# Minibinder variants against Pathogenicity locus

Target, Pathogenicity locus: MPENGGIKSAATTPARIMNSTTDELQTIPGVGKRTADDFRRIGIRRVQDLRNKDPEQLYARLCRRVGKPVDRCMLYVFRCAVYYATRKKPDPEKLKWWNWKDR

Starting binder: SFEDLSPEEQVEVIFDEYFPDLSPEARELKEEILALIEELKREGLPEEELEELKPGIGFVRYQMFGDEDEKEVYPEEIKELLRDKLREIRRRQ

Predicted complex (target, then binder):
Amino acid sequence: MPENGGIKSAATTPARIMNSTTDELQTIPGVGKRTADDFRRIGIRRVQDLRNKDPEQLYARLCRRVGKPVDRCMLYVFRCAVYYATRKKPDPEKLKWWNWKDR
Amino acid sequence: SFEDLSPEEQVEVIFDEYFPDLSPEARELKEEILALIEELKREGLPEEELEELKPGIGFVRYQMFGDEDEKEVYPEEIKELLRDKLREIRRRQ
């Protein structure tokens, strides 16, 4: 198995270069290994589990599980993730988690 | 503390903490990010909007904690976030 950094060529999915874990959650924009683990801590295991979820409630649950307030940017990532999981043809600009900040 | 630092200082801390060897690739990425912040200042980005960039930088630091495999991915997001802001301020002019 390749253990080098960078993009792994063993994955069969051409549109998105698979990371070394083949973790479905890490296909979500702005979601790496740590954020995927955070999702699992709050009961999100598949991308489709995000459909019909309230990002504010997901964020509140994560803060409770961590035992302290998590950086507010995680809420922006959660908003982006719910959008990603819901839209079949997402707007590329809305896949940038920093565009989901508060007004 | 970290949240009291300027955006430039926060970038310095991140690269000092997570890239101890500061390879040529990491140094180049750091320099690109710092140059984008400087360009934003030259374009007249208001001080309050410079301060608004800091939560995103701090979030990258949070995500990099203990995640050796993603260290380069998160700083690339800082670069893209800054490029987006630079495009935005240029459209205002």

Every structure and binding effect described here is a computer prediction, not a measurement.

## Binder helices 3 and 4 against the target

Q: The starting binder is the current lead. Its Phe59, in helix 3, rests against the target's Asp71, Cys73, Met74, Val77 and Trp97. Is this binder improved by F59K?

A: It appears not; predicted binding worsens sharply, and no reliable bound arrangement emerges. Although the target's Asp71 offers an opposite charge, the patch is mostly nonpolar and probably suits an aromatic ring better than a charged lysine.

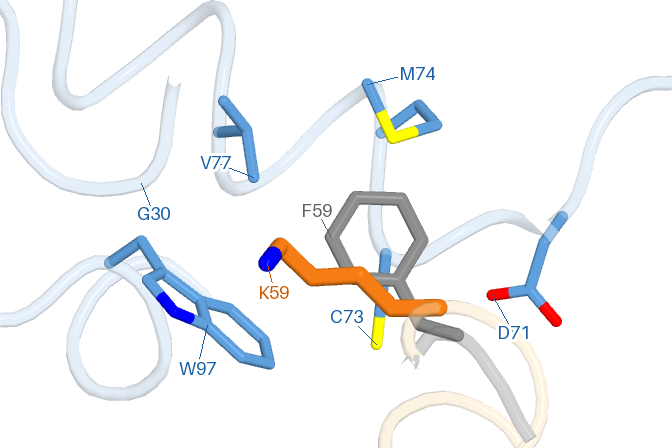
F59K near target Gly30, Asp71, Cys73, Met74, Val77 and Trp97, with the old side chain gray, the new one orange and target residues blue. The close-ups each come from a single predicted structure, whose polar contacts are dashed; the description keeps to bonds found in a majority of the models.

Q: Binder Asp84, in helix 4, forms a salt bridge with target Lys96 and a hydrogen bond to target Trp98, but lies near the target's like-charged Glu93. Would you expect D84L to help this binder engage the target?

A: No, it is predicted to hinder engagement severely, leaving the binder's placement uncertain. Leucine can make neither polar bond, which likely outweighs any relief from charge repulsion.

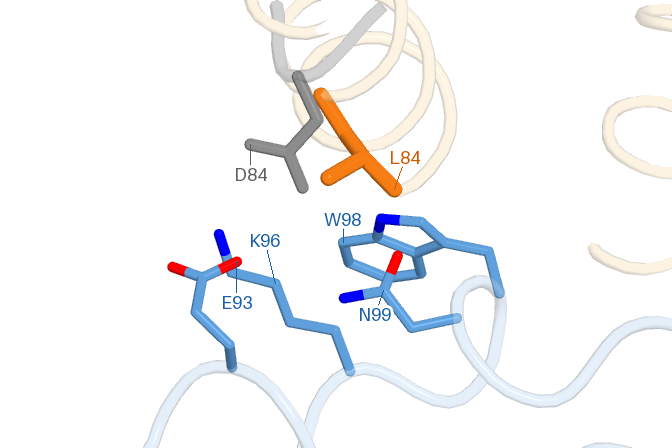
D84L overlaid on the current lead's pose, with target Glu93, Lys96, Trp98 and Asn99.

Q: One helical turn away, binder Leu81 leans on target Trp98. Is L81V likely to strengthen binding?

A: No, it probably weakens it, according to the prediction. The new contacts cannot be assigned reliably, but valine is one carbon smaller and may fall short of the tryptophan ring.

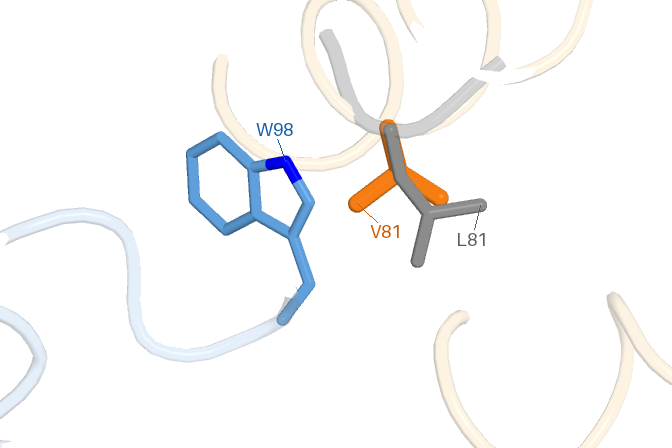
L81V beside target Trp98.

Q: F59L puts an aliphatic side chain where the binder's ring meets the target patch around Met74, Val77 and Trp97. Is this binder improved by the edit?

A: It appears not; modelled binding is much worse, with no dependable docking position. Nonpolar character alone seems insufficient here, which suggests that the size or flat face of phenylalanine matters.

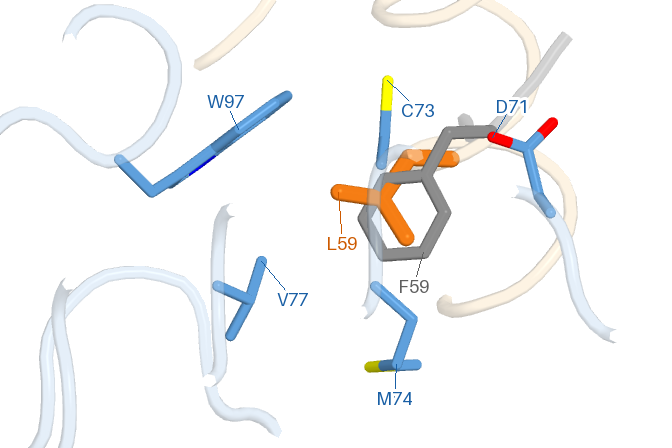
F59L with target Asp71, Cys73, Met74, Val77 and Trp97.

Q: Binder Tyr62, in helix 3, touches target Arg34 and Met74, with a backbone hydrogen bond to Arg34 and another hydrogen bond to target Asp38. Would you expect Y62H to help engagement when joined by F59G and L81F, at the positions facing target Trp97 and Trp98?

A: No, the combination is expected to hinder it greatly, and it yields no trustworthy complex. Three packing residues change at once, so this variant cannot show how much each edit costs.

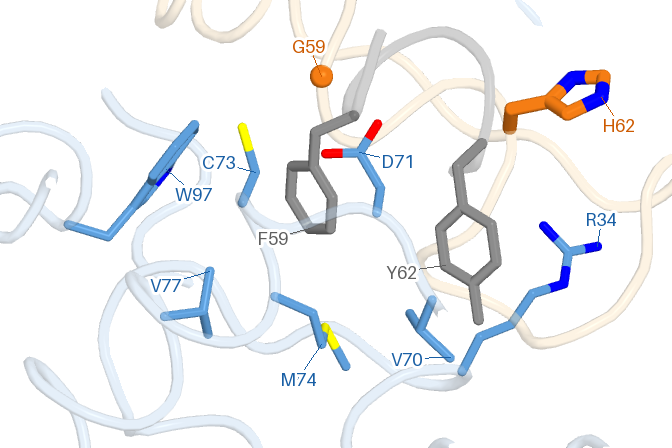
Y62H and F59G with target Arg34, Val70, Asp71, Cys73, Met74, Val77 and Trp97.

Q: Binder Asp84 links helix 4 to target Lys96 and Trp98. Is D84P likely to strengthen binding?

A: No, predicted binding is far weaker, and the bound geometry is unresolved. Like leucine, proline lacks the carboxylate behind those links. It also has no backbone amide hydrogen and may distort the helix.

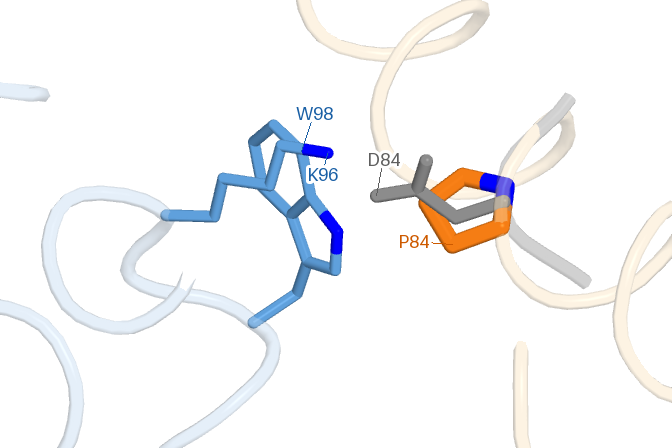
D84P overlaid on the current lead's pose, with target Lys96 and Trp98.

Q: Binder Gln63, in helix 3, hydrogen-bonds to target Thr35. In helix 4, Glu70 and Tyr74 graze target Gly32 and Lys33, and Glu70 also brushes target Gln26. Is this binder improved by Q63H, E70Y and Y74Q together?

A: It appears not; computed binding falls steeply, without a convincing fit. The stiffer histidine may miss glutamine's hydrogen bond, though either of the other edits could contribute.

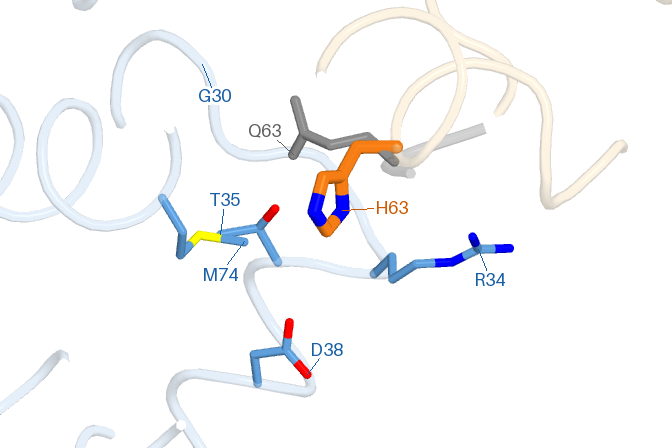
Q63H with target Gly30, Arg34, Thr35, Asp38 and Met74.

Q: Binder Phe59 spans the target surface formed by Asp71, Cys73, Met74, Val77 and Trp97. Would you expect F59G alone to help engagement?

A: No, the prediction is a large loss, with no clear way for the binder to sit. Glycine presumably leaves the patch uncovered and loosens helix 3. This edit could by itself account for the earlier loss seen alongside Y62H and L81F.

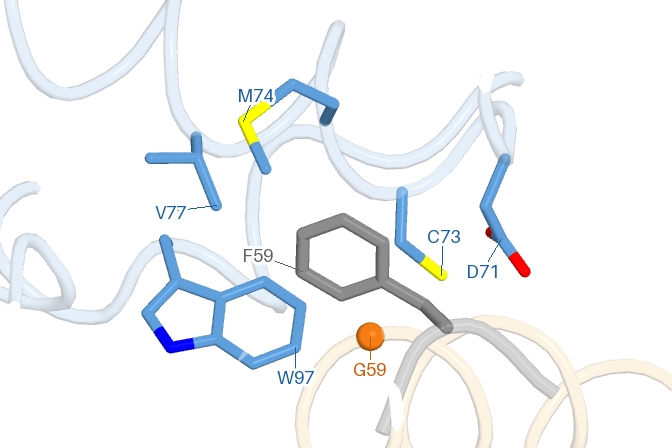
F59G with target Asp71, Cys73, Met74, Val77 and Trp97.

Q: Binder Leu81 contacts target Trp98, and isoleucine has the same atoms in a different arrangement. Is L81I likely to strengthen binding?

A: Yes, likely, and by a large predicted margin, so this variant becomes the current lead. The binder shifts, and Ile81 lies against both Trp97 and Trp98 of the target. Isoleucine branches near the backbone as valine does but reaches farther, a combination that may fit the paired rings.

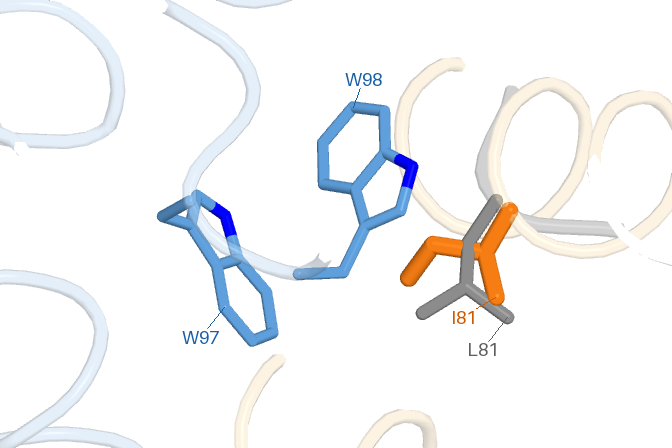
L81I beside target Trp97 and Trp98.

## Binder helix 3 and the charges near target Lys96

Q: In the current lead, Glu80 forms a salt bridge with target Lys96 and touches target Trp98, while Arg87 holds a like charge near that lysine. Binder Phe59 still covers the patch around target Met74. Is this binder improved by F59T, E80D and R87V?

A: It appears not; predicted binding worsens greatly, and no credible complex forms. Losing the ring is a plausible cause, given the single edits at position 59. The effects of shortening the acid and removing the positive charge cannot be separated from it.

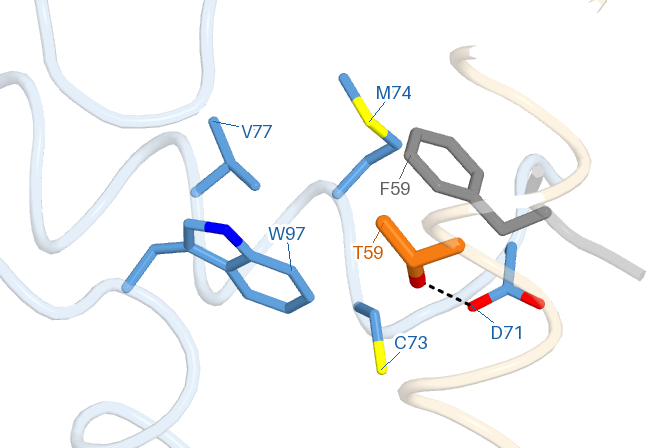
F59T with target Asp71, Cys73, Met74, Val77 and Trp97.

Q: Binder Gln63 makes a hydrogen bond with target Thr35. Would you expect Q63Y to help this binder engage the target?

A: No, modelled engagement is far poorer. The binder moves, and Tyr63 settles against target Arg34 and Met74 without the bond to Thr35. The added packing apparently fails to repay the lost bond and the displacement.

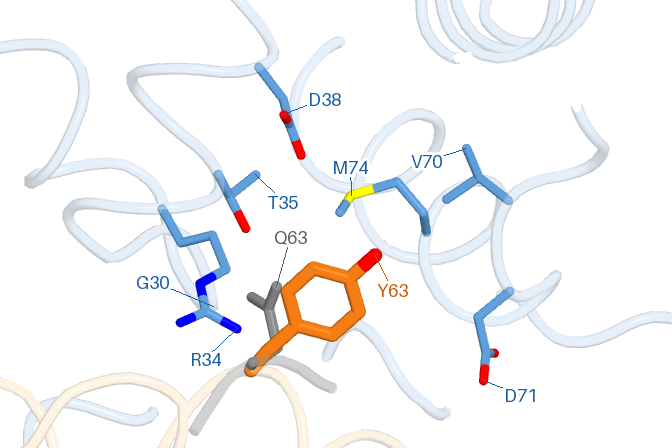
Q63Y with target Gly30, Arg34, Thr35, Asp38, Val70, Asp71 and Met74.

Q: Binder Pro55, in helix 3, only skims target Asp71 and Cys73. Is P55R likely to strengthen binding?

A: Yes, likely; predicted binding improves, and P55R joins L81I in the current lead. Arg55 makes the same faint contacts, so these do not explain the gain, although binder Glu52 now meets target Lys101. Removing proline may steady the helix, and arginine may attract target Asp71 from a distance.

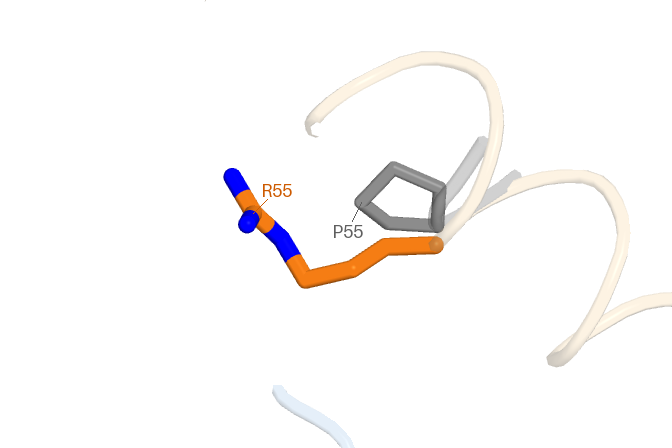
P55R, with no target residue close enough to be drawn.

## Binder helix 4 at the target's tryptophan pair

Q: Binder Ile81 nestles against target Trp97 and Trp98. Is this binder improved by I81Q?

A: It appears not; computed binding is much weaker, and the binder cannot be placed with confidence. A polar amide is probably a poor substitute for compact hydrocarbon against these rings, since burying it costs hydrogen bonds to water.

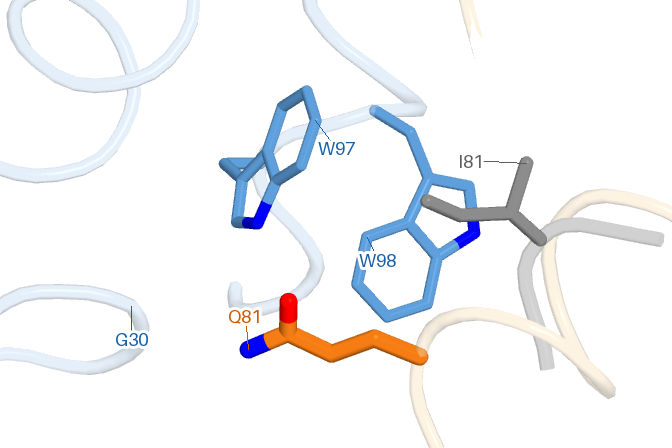
I81Q overlaid on the current lead's pose, with target Gly30, Trp97 and Trp98.

Q: I81Y places an aromatic ring where the binder's isoleucine touches both target tryptophans. Would you expect it to help engagement?

A: No, it is predicted to hinder engagement. The binder repositions, and Tyr81 reaches only target Trp98. Elsewhere, binder Asp69 gains a salt bridge to target Lys33, and binder Val73 and Asp84 pick up packing with target Lys8 and Trp98, respectively. These additions do not compensate, perhaps because tyrosine is too bulky to preserve the fit against both rings.

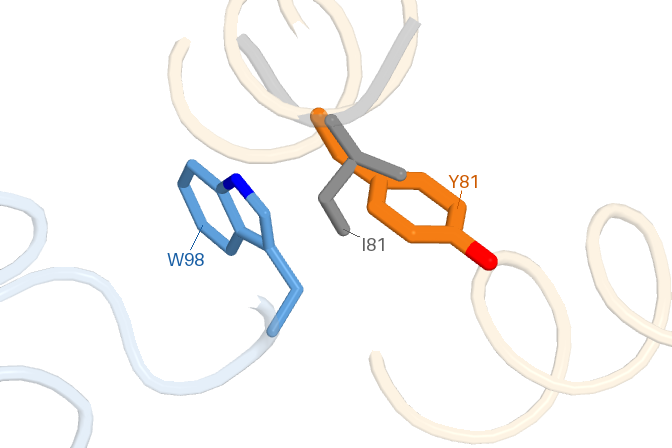
I81Y beside target Trp98, with the current lead overlaid on the variant's pose.

## Around target Gly32 to Arg34 and across to the tryptophans

Q: Binder Tyr74, in helix 4, has only glancing contact with target Arg16, Gly32 and Lys33. Is Y74F likely to strengthen binding?

A: No, it is expected to weaken it. Phe74 keeps no consistent contact with the target, and binder Tyr62 loses its backbone hydrogen bond to target Arg34. Only a hydroxyl is removed, so that group may help hold this edge of the interface in position.

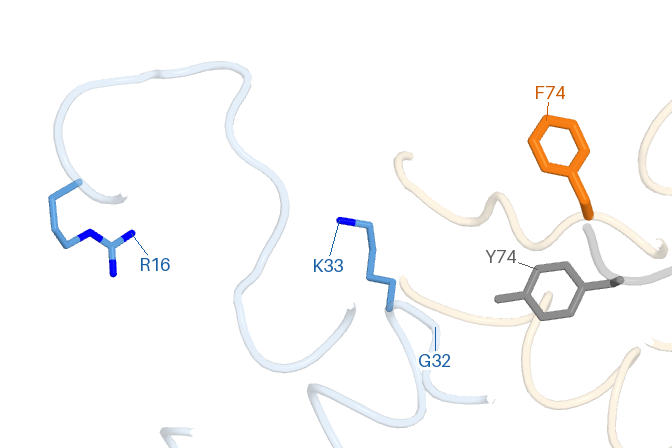
Y74F with target Arg16, Gly32 and Lys33.

Q: Phe65, in a binder loop, lies against target Arg34. Binder Ile81 touches both target tryptophans, and binder Asp84 bonds to target Lys96 and Trp98. Is this binder improved by F65W, I81D and D84L?

A: It appears not; predicted binding drops heavily, with no reliable arrangement to inspect. The edits put a charge at a nonpolar contact and remove one from a salt bridge, and both changes plausibly hurt. D84L is damaging on its own in the starting binder, while the role of F65W is unknown.

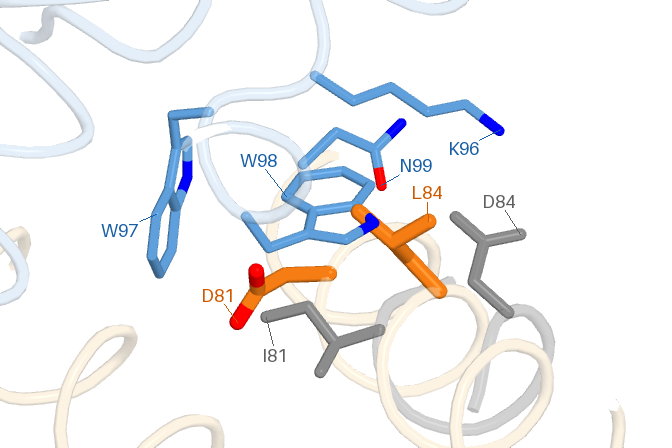
D84L and I81D overlaid on the current lead's pose, with target Lys96, Trp97, Trp98 and Asn99.

Q: Binder Val60, in helix 3, just reaches target Trp97, and binder Glu70 brushes target Arg16. Binder Tyr62 has packing and a backbone hydrogen bond with target Arg34, plus a hydrogen bond to target Asp38. Would you expect V60L, Y62M and E70G to help engagement?

A: Yes, they are predicted to help, and all three enter the current lead. Leu60 presses against target Trp97, Met62 keeps just the backbone bond to target Arg34, and Gly70 has no lasting target contact. Binder Tyr74 gains a hydrogen bond to the backbone of target Gly32, while binder Gln63 loses one to the backbone of target Gly30. Fuller coverage of Trp97 may contribute, but no single edit can take the credit.

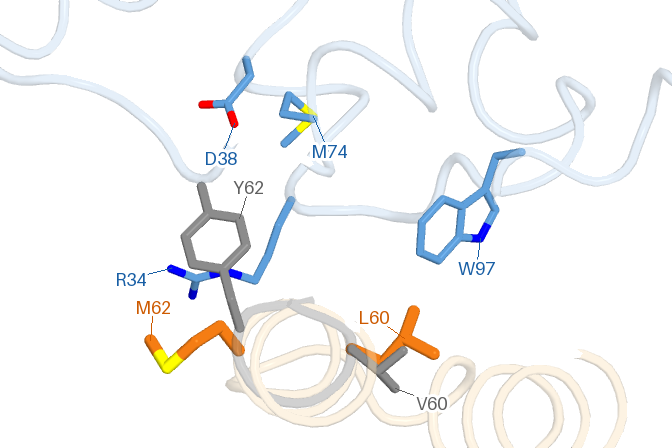
Y62M and V60L with target Arg34, Asp38, Met74 and Trp97.

## The whole interface

The best design overall carries P55R, V60L, Y62M, E70G and L81I. It is predicted to bind far better than the start, with a confidently modelled interface.

Final binder: SFEDLSPEEQVEVIFDEYFPDLSPEARELKEEILALIEELKREGLPEEELEELKRGIGFLRMQMFGDEDGKEVYPEEIKEILRDKLREIRRRQ

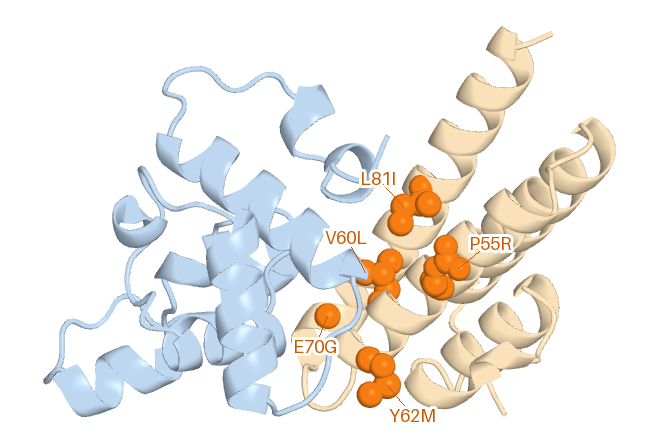
The final complex, with the target pale blue, the binder pale orange and side chains that differ from the start as orange spheres.

The predictions favor a closely fitted nonpolar center. Binder Phe59 covers the target patch around Met74, Val77 and Trp97, and isoleucine is the best residue tried at position 81, meeting target Trp97 and Trp98. Binder Leu60 adds packing on Trp97, though it is tested only alongside Met62 and Gly70.

Around that center, they favor specific polar groups on the binder: an acid at 84 for target Lys96 and Trp98, glutamine at 63 for target Thr35, and tyrosine at 74 near target Gly32. Arginine is preferred to proline at 55, and position 62 can give up its ring while keeping the backbone bond to target Arg34.

They argue against replacing the ring at 59, even with leucine, and against smaller, polar or bulky aromatic residues at 81. They also disfavor removing the acid at 84, placing tyrosine at 63 or dropping the hydroxyl at 74.